The target is a DUF7674 family protein from the Chryseobacterium group.

Target sequence, possibly a single domain: MNKLNEEKAVEYIKQSFPKMESEIFSISGEHNFGCVLQLMVDRTKMLLDESNLFEIIEVIKKTEWIYKNGNSYVRYMIENIFVLCFNSLKKRAQTQQWKIIEQEICSDFLTIYNHQTQNNKMINSNY

Starting antibody Fv, numbered sequentially along each chain: VH: QVQLVQSGAEVKKPGASVKLSCKASGFTFTDAYISWVRQAPGQGLEWMGEIRTKNGKTNYAQKFQGRVTITADTSTSTAYMELSSLRSEDTAVYYCARPGETTSRSSGGTILIGFDSWGQGTLVTVSS VL: DIQMTQSPSSLSASVGDKVTITCHASQGLYRRLAWYQQKPGKAPKPLIYAASNLQSGVPSRFSGGGSGADYTLTISSLQPEDFATYYCQQYFQTPYTFGQGTKVEIK

The two are predicted to dock like this:
């Protein structure tokens, strides 16, 4: 059982979202997975501004698949770039839009997200 | 015992406006969305729009944009719908409805469950 | 806007019959689909949410299914009180939209 490295994860993203292929190509370099994940974040925010909840959920589910099958570096990068942006996505969304999206987020991502949110509150509030 | 109690039937002439009320009880009004749905005689159900009671933000179906105004008064737990420039095809029963929510056991998150509470309906008749 | 199409528009059935109503959406809904029962002069009564979950107090002869864009409502053994009009409704995104309805009549 071979876990996805960052190169295979990028290929999966290209196959899953052909519209991103030219953007990924223009910024591609060795070990460029972090930039690709930032493009995924930016695309998700753009889809939200267009009220395209169906495609947002598709992005999340494809990224969850990569996370489940990724090596430790791929998983770390997804946690700290893609999942970390969920708070800004929530603030950007209408409350009802976020409730629709949140219901489709897998338990792994929700656990990571909730832990990140708790840590932020503890730091800010001095507990 | 969620309740949505609507104002009484109205008879209007073409060109007039109507303002209907929907008084809520049995839930925290400021946490809710309230929708308005109409049904012309012998016809199906048609969503008109909604309001988020906490901040007054509305969404309207394109067909009613510019003619419908949905408001809420949190001090009385009452939502309102005003429809202007009435025509005979606006003759319908108008319902207010509340989308319901439940909690996921596995995630503790919110699950939307459609319109779980409906007002009794208000007949608006538009005739010359 | 998400178009909702029910089939059939009406049907006649006898007490004890199995009845199936279908609902087609113009896009996937991620199972944000509800079913309502309506009798003349009454508000719609919630039956099913999230495609397959029975609302509280709804008899077990009602069931829902489907995913993606295609959904069904089934009444396993029709009872006299089940003669009504049935509506599907998507609550995935605004504007929320209803199917045109299916009238179930006694044969």
């Amino acid at each position: 059982m071979n876990k996805l490295n960052e190169e295979k994860a990028v290929e999966y993203i290209k196959q899953s979202f052909p519209k991103m292929e030219s953007e990924i190509f223009s910024i591609s370099g060795e070990h460029n997975f972090g930039c690709v994940l930032q493009l995924m974040v930016d695309r998700t925010k753009m889809l939200l501004d267009e009220s395209n909840l169906f495609e947002i959920i598709e992005v999340i589910k494809k990224t969850e698949w990569i996370y489940k099958n990724g090596n430790s570096y791929v998983r770390y990068m997804i946690e700290n770039i893609f999942v970390l942006c969920f708070n800004s996505l929530k603030k950007r969304a209408q409350t009802q839009q976020w409730k629709i999206i949140e219901q489709e987020i897998c338990s792994d991502f929700l656990t990571i997200y909730n832990h990140q949110t708790q840590n932020n509150k503890m730091i800010n509030s001095n507990y | 015992q969620v309740q949505l109690v609507q104002s009484g039937a109205e008879v209007k002439k073409p060109g007039a406006s109507v303002k209907l009320s929907c008084k809520a009880s049995g839930f925290t009004f400021t946490d809710a969305y309230i929708s308005w749905v109409r049904q012309a005689p012998g016809q199906g159900l048609e969503w008109m729009g909604e309001i988020r009671t906490k901040n007054g933000k509305t969404n309207y179906a394109q067909k009613f944009q510019g003619r419908v105004t949905i408001t809420a008064d949190t001090s009385t737990s009452t939502a309102y719908m005003e429809l202007s420039s009435l025509r005979s095809e606006d003759t319908a029963v108008y319902y207010c409805a509340r989308p319901g929510e439940t909690t996921s056991r596995s995630s503790g998150g919110t699950i939307l469950i459609g319109f779980d509470s409906w007002g009794q309906g208000t007949l608006v008749t538009v005739s010359s | 806007d998400i178009q909702m199409t029910q089939s059939p528009s009406s049907l006649s059935a006898s007490v004890g019959d199995k009845v199936t109503i279908t609902c087609h959406a113009s896009q996937g809904l991620y199972r944000r689909l509800a079913w309502y029962q309506q009798k003349p002069g009454k508000a719609p009564k919630p039956l099913i949410y999230a495609a397959s979950n029975l609302q509280s107090g709804v008899p077990s002869r009602f069931s829902g299914g489907g995913s993606g864009a295609d959904y069904t409502l089934t009444i396993s053994s029709l009872q006299p009180e089940d003669f009504a009009t049935y509506y599907c409704q998507q609550y995935f995104q605004t504007p929320y939209t209803f199917g045109q309805g299916t009238k179930v009549e006694i044969k």

All structures and binding outcomes here are computed from modelled interfaces, not measured.

## Variant 1

What is the net effect on binding of light-chain Gly28Val + Arg32Asn?

Prediction: A net loss against the starting design, our first incumbent.

In CDR-L1, Gly28 only grazes target Phe54, but Arg32 forms a salt bridge with target Glu104 and hydrogen-bonds to Gln103 and the Ile100 backbone. The variant has no reliable pose. Short, neutral asparagine cannot make that salt bridge, though valine may also contribute to the loss.

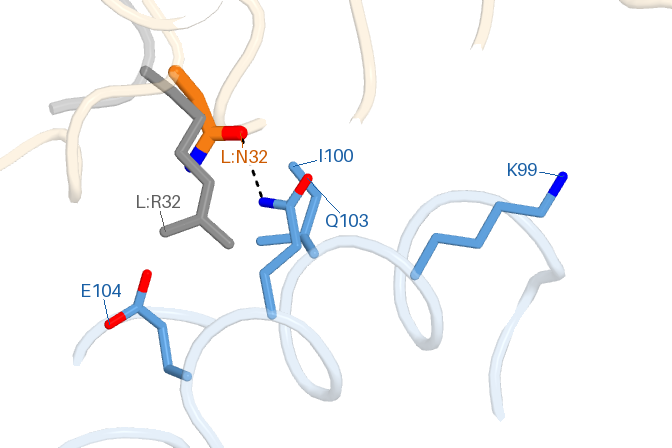
Light-chain Arg32Asn near target Ile100, Gln103 and Glu104, with the old side chain gray, the new one orange and target residues blue. Throughout, dashed lines are the polar contacts of just the one model drawn; only those that persist from model to model count as bonds in the text.

## Variant 2

How does heavy-chain Leu112Ile + light-chain Tyr96Glu fare against the incumbent?

Prediction: It fares far worse.

Leu112, in CDR-H3, rests against target Lys99 and Ile100, while light-chain Tyr96, in CDR-L3, makes no consistent target contact. The model cannot place this variant with confidence. Isoleucine's earlier branching might spoil the fit, or glutamate might unsettle the binder's loops.

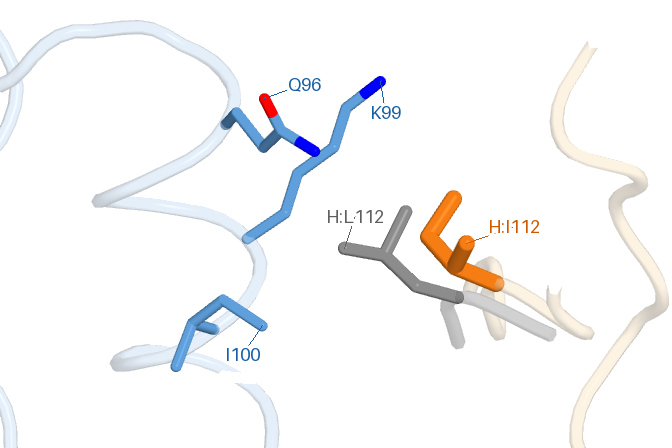
Heavy-chain Leu112Ile, overlaid on the earlier pose, near target Gln96, Lys99 and Ile100.

## Variant 3

If light-chain Gln27Met + Arg32Trp were built, would it beat the incumbent?

Prediction: Probably not; it would fall far short.

Gln27, in CDR-L1, merely brushes target Phe54. Tryptophan at light-chain 32 puts a bulky, uncharged ring where arginine pairs with target Glu104. That is the likelier culprit, but the pose is uncertain and neither replacement is isolated.

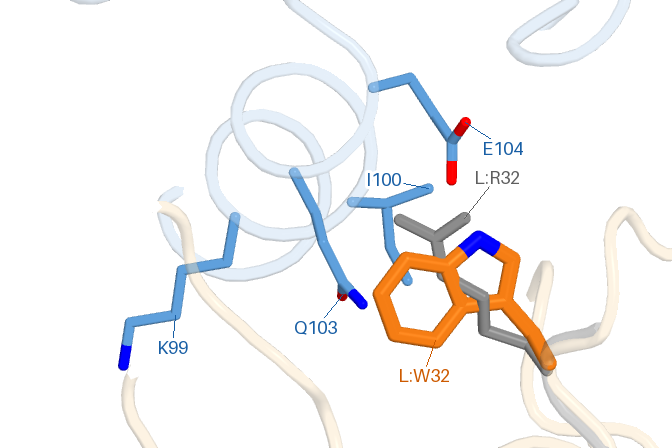
Light-chain Arg32Trp, overlaid on the earlier pose, near target Ile100, Gln103 and Glu104.

## Variant 4

Does the light-chain Gln93Asn variant bind more tightly than the incumbent?

Prediction: Yes, much more tightly.

In CDR-L3, Gln93 only skims target Ser51 and Leu53. Asn93 hydrogen-bonds to the backbone of Ser51, in a target loop, and settles against Leu53. Being one carbon shorter apparently puts the same amide group at a better distance. This variant becomes the incumbent.

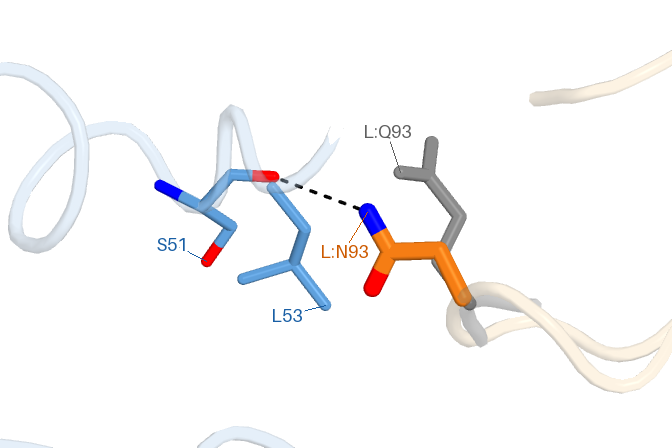
Light-chain Gln93Asn beside target Ser51 and Leu53.

## Variant 5

Suppose heavy-chain Ser107Trp is introduced. Does binding drop?

Prediction: Yes, it drops sharply.

Ser107, in CDR-H3, has only glancing contact with target Leu110. A large ring might seem a way to reach that hydrophobic neighbour, yet no dependable pose emerges. Tryptophan may crowd the site or distort the loop.

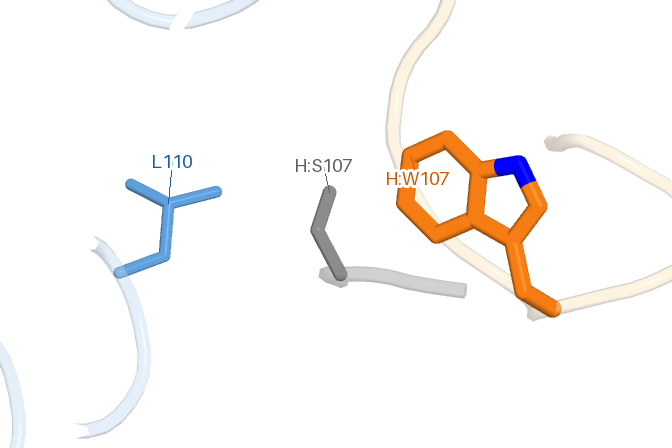
Heavy-chain Ser107Trp, overlaid on the earlier pose, near target Leu110.

## Variant 6

Does heavy-chain Ser107Thr + light-chain Asn53Thr improve affinity?

Prediction: Yes, affinity improves.

Heavy-chain Thr107 gives up serine's faint contact with target Leu110, and light-chain 53, in CDR-L2, has no lasting target contact before or after. The contacts do not explain the gain, and neither replacement can take sole credit. Both join the incumbent.

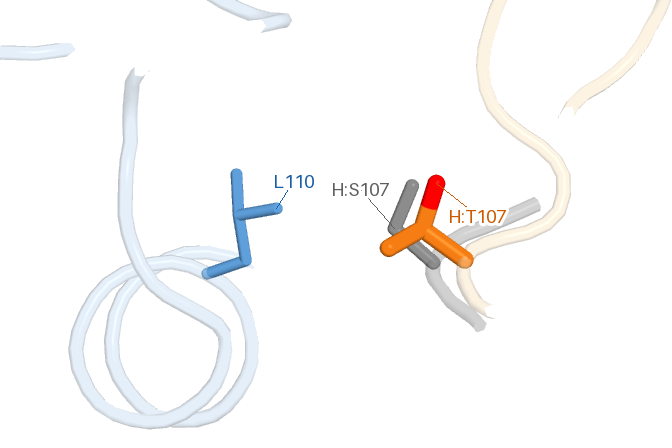
Heavy-chain Ser107Thr near target Leu110.

## Variant 7

What does light-chain Arg32Tyr do to binding overall?

Prediction: It brings a large net loss.

Like arginine, tyrosine lies against target Ile100, Gln103 and Glu104, and it hydrogen-bonds to Gln103 and Glu104. However, the Glu104 salt bridge and the Ile100 backbone bond disappear, and heavy-chain Leu112 loses a contact the incumbent makes with target Gln96. Neutral hydrogen bonds seem a poor substitute for arginine's charge and reach.

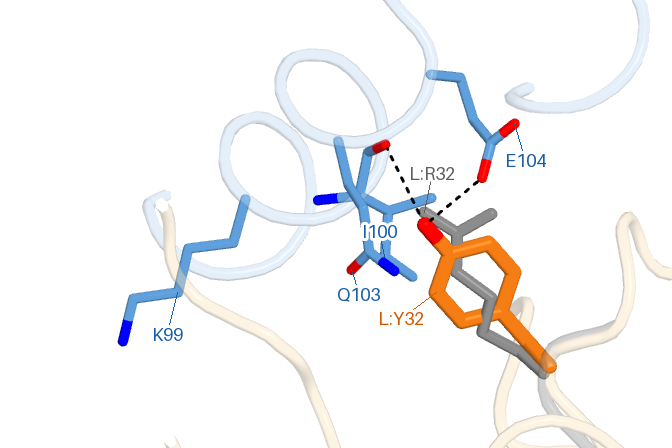
Light-chain Arg32Tyr beside target Ile100, Gln103 and Glu104.

## Variant 8

How does heavy-chain Lys57Asn + Thr107Phe compare with the incumbent?

Prediction: It does much worse.

Lys57, in CDR-H2, hardly reaches target Gln94, and Thr107 has no persistent target contact. The variant's placement is unresolved. Together with the tryptophan result, this suggests that heavy-chain 107 tolerates aromatic bulk poorly, although Lys57Asn could share the blame.

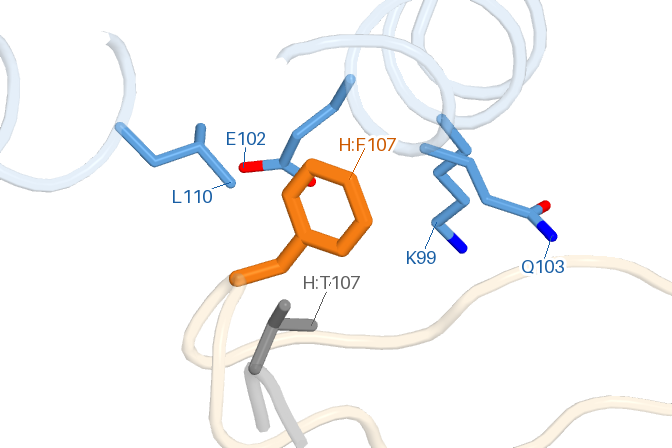
Heavy-chain Thr107Phe, overlaid on the earlier pose, near target Glu102, Gln103 and Leu110.

## Variant 9

Would heavy-chain Tyr33Thr + light-chain Asn93Ile outdo the incumbent?

Prediction: Probably not; it would trail by a wide margin.

Heavy-chain Tyr33, in CDR-H1, leans on target Gln96, which threonine may be too small to reach. Isoleucine at light-chain 93 lacks the amide that asparagine offers the target's Ser51 backbone. Either could matter, and there is no trustworthy pose to tell us more.

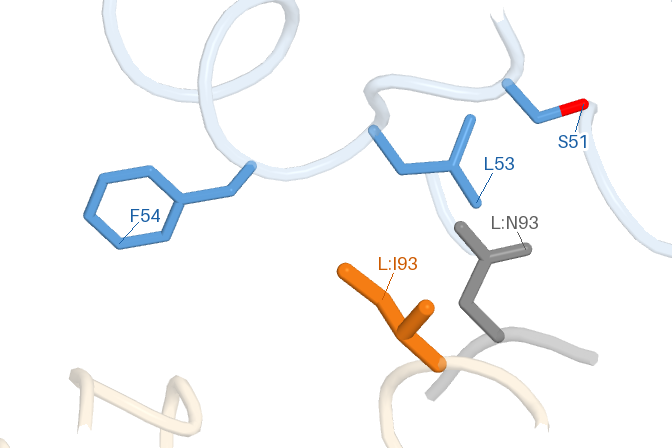
Light-chain Asn93Ile near target Ser51, Leu53 and Phe54.

## Variant 10

Is binding tighter with light-chain Gly28Tyr?

Prediction: No, it is much weaker.

Gly28 sits at the edge of target Phe54, but adding a ring leaves the model unsure how the partners meet. Valine here was also part of a losing variant. CDR-L1 may need glycine's small size or backbone freedom.

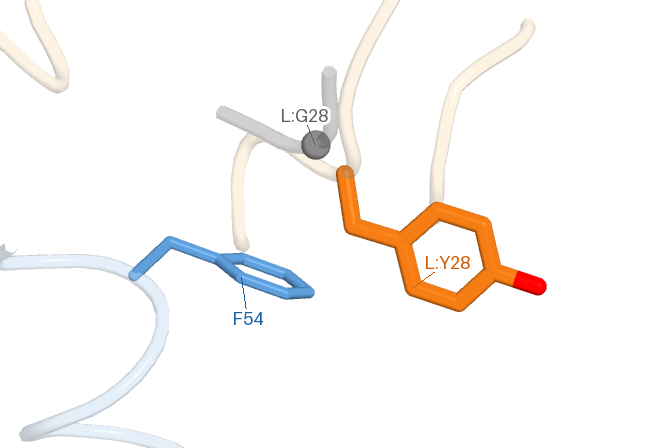
Light-chain Gly28Tyr near target Phe54.

## Variant 11

Suppose heavy-chain Ile111Val + light-chain Tyr91Phe is introduced. Does binding fall?

Prediction: Yes, steeply.

Ile111, in CDR-H3, presses against target Gln103, while Tyr91, in CDR-L3, just brushes target Ile100. Removing a methyl group from one and a hydroxyl from the other leaves no convincing pose. Valine may be too short, or the hydroxyl may support the binder's structure; the contacts cannot settle it.

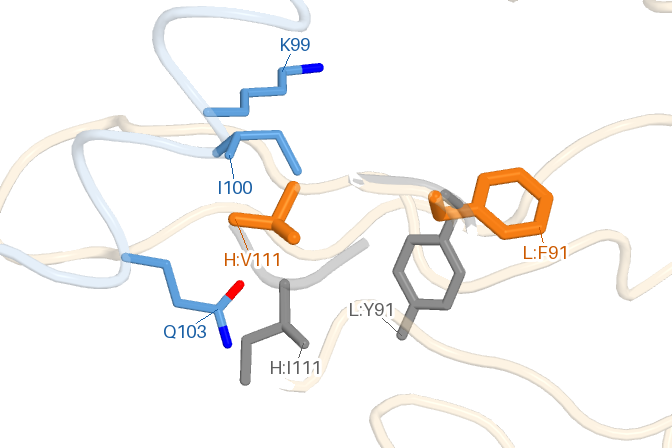
Heavy-chain Ile111Val + light-chain Tyr91Phe, overlaid on the earlier pose, near target Lys99, Ile100 and Gln103.

## Variant 12

Does affinity improve with heavy-chain Leu112Phe + light-chain Tyr91Asp?

Prediction: No, it drops a long way.

Heavy-chain Leu112 nestles among target Gln96, Lys99 and Ile100, and light-chain Tyr91 borders that same isoleucine. The variant's binding mode is uncertain. Phenylalanine may be too large, while aspartate brings a charge toward a hydrophobic surface.

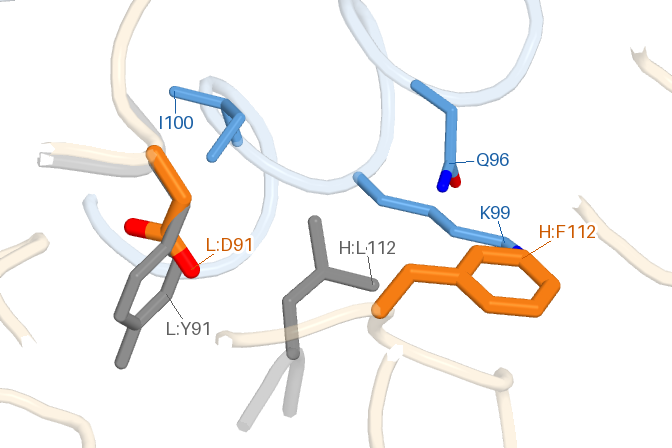
Heavy-chain Leu112Phe + light-chain Tyr91Asp, overlaid on the earlier pose, near target Gln96, Lys99 and Ile100.

## Variant 13

What is the net effect of heavy-chain Leu112Trp?

Prediction: A large loss in binding.

Leucine's fit against target Gln96, Lys99 and Ile100 gives way to an unreliable pose, this time from a lone replacement. Since the isoleucine and phenylalanine variants also lost, the site probably selects for leucine's shape as well as its hydrophobicity.

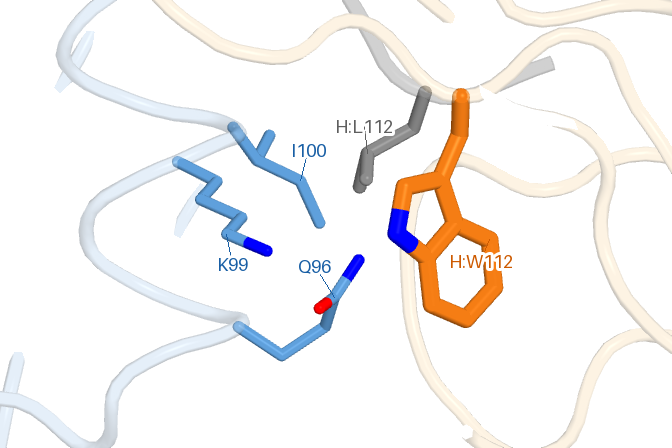
Heavy-chain Leu112Trp near target Gln96, Lys99 and Ile100.

## Variant 14

How does heavy-chain Lys57Tyr + Asn59Leu fare?

Prediction: It fares worse than the incumbent.

Both original CDR-H2 residues lightly touch target Gln94, and neither replacement keeps a consistent target contact. This polar target loop may suit lysine and asparagine better than more hydrophobic side chains, though such faint contacts explain little.

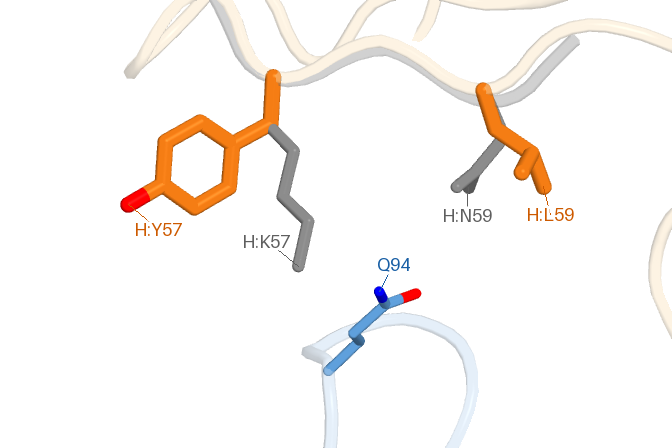
Heavy-chain Lys57Tyr + Asn59Leu near target Gln94.

## Variant 15

If heavy-chain Ser106Lys + Ile111Arg were built, would it beat the incumbent?

Prediction: Most likely, yes.

In CDR-H3, Ser106 has no regular target contact. Lys106 hydrogen-bonds to the backbone at target Gln103 and Ile105 and lies along Gln103 and Leu110. Its amine plausibly suits the exposed carbonyls where a target helix ends. Arg111 keeps isoleucine's contact with Gln103.

Nearby, heavy-chain Ser104 gains a hydrogen bond to target Gln103, Thr107 meets target Glu102, and Thr110 trades packing for a hydrogen bond with target Lys99. Light-chain Arg32 lets go of Gln103. Neither replacement is tested alone, and both enter the incumbent.

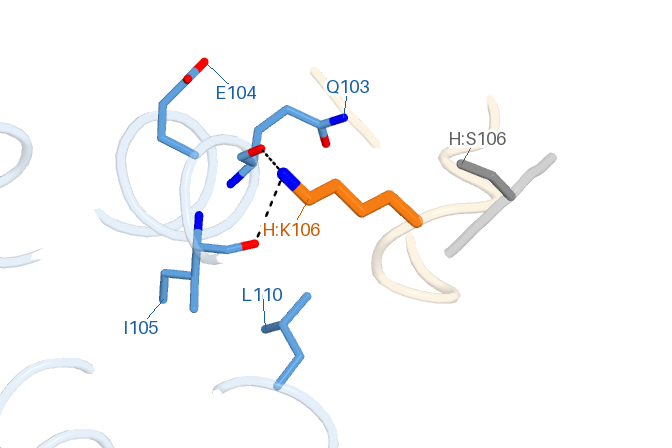
Heavy-chain Ser106Lys, with the old binder overlaid on the new pose, beside target Gln103, Ile105 and Leu110.

## Variant 16

On this incumbent, does light-chain Arg32Tyr bind more tightly?

Prediction: No, binding is weaker.

Although Arg32 no longer engages target Gln103, it still holds the Glu104 salt bridge and the Ile100 backbone bond. Tyrosine only rests against Ile100. Losing those polar interactions probably explains the decline, as it would in variant 7.

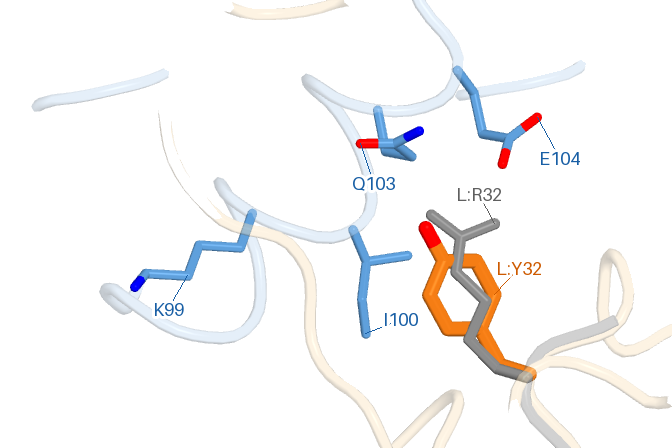
Light-chain Arg32Tyr near target Ile100, Gln103 and Glu104.

## What the target favors

The best design is variant 15, carrying heavy-chain Ser106Lys + Ser107Thr + Ile111Arg and light-chain Asn53Thr + Gln93Asn. It has a confidently modelled interface and is predicted to bind far better than the starting design.

Final sequence: VH: QVQLVQSGAEVKKPGASVKLSCKASGFTFTDAYISWVRQAPGQGLEWMGEIRTKNGKTNYAQKFQGRVTITADTSTSTAYMELSSLRSEDTAVYYCARPGETTSRKTGGTRLIGFDSWGQGTLVTVSS VL: DIQMTQSPSSLSASVGDKVTITCHASQGLYRRLAWYQQKPGKAPKPLIYAASTLQSGVPSRFSGGGSGADYTLTISSLQPEDFATYYCQQYFNTPYTFGQGTKVEIK

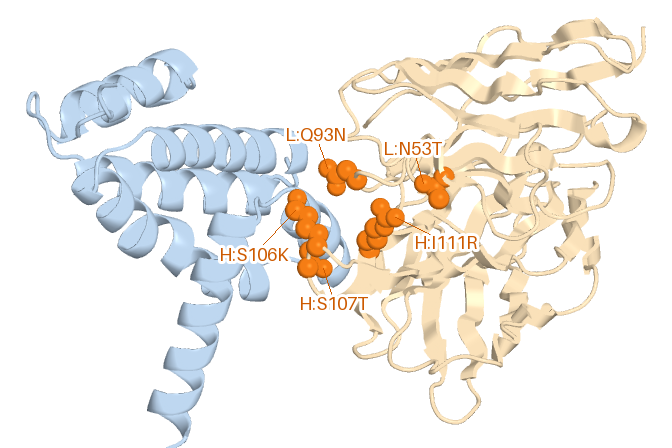
The whole final complex, with the target pale blue, the binder pale orange and side chains that differ from the start as orange spheres.

On the light chain, the predictions favor positively charged Arg32 facing target Glu104, a short amide at 93 for the target's Ser51 backbone, and glycine at 28. Aromatic light-chain Tyr30 and Phe92, never varied, cover the hydrophobic patch around target Phe54 and Ile57, with Tyr30 also hydrogen-bonding to Glu58.

On the heavy chain, they favor Leu112 against target Gln96, Lys99 and Ile100, a small residue such as threonine at 107, and the long, basic pair Lys106 and Arg111 around target Gln103. Heavy-chain Glu101 supplies a salt bridge to target Lys99, Tyr33 rests on target Gln96, and polar Arg52 and Asn59 hydrogen-bond to target Thr95 and Gln94, respectively.

The predictions argue against removing the charge at light-chain 32 or putting aromatic rings at light-chain 28, heavy-chain 107 or heavy-chain 112. Judging from paired replacements alone, they also advise caution with light-chain Tyr91 and Tyr96, and with hydrophobic side chains facing target Gln94.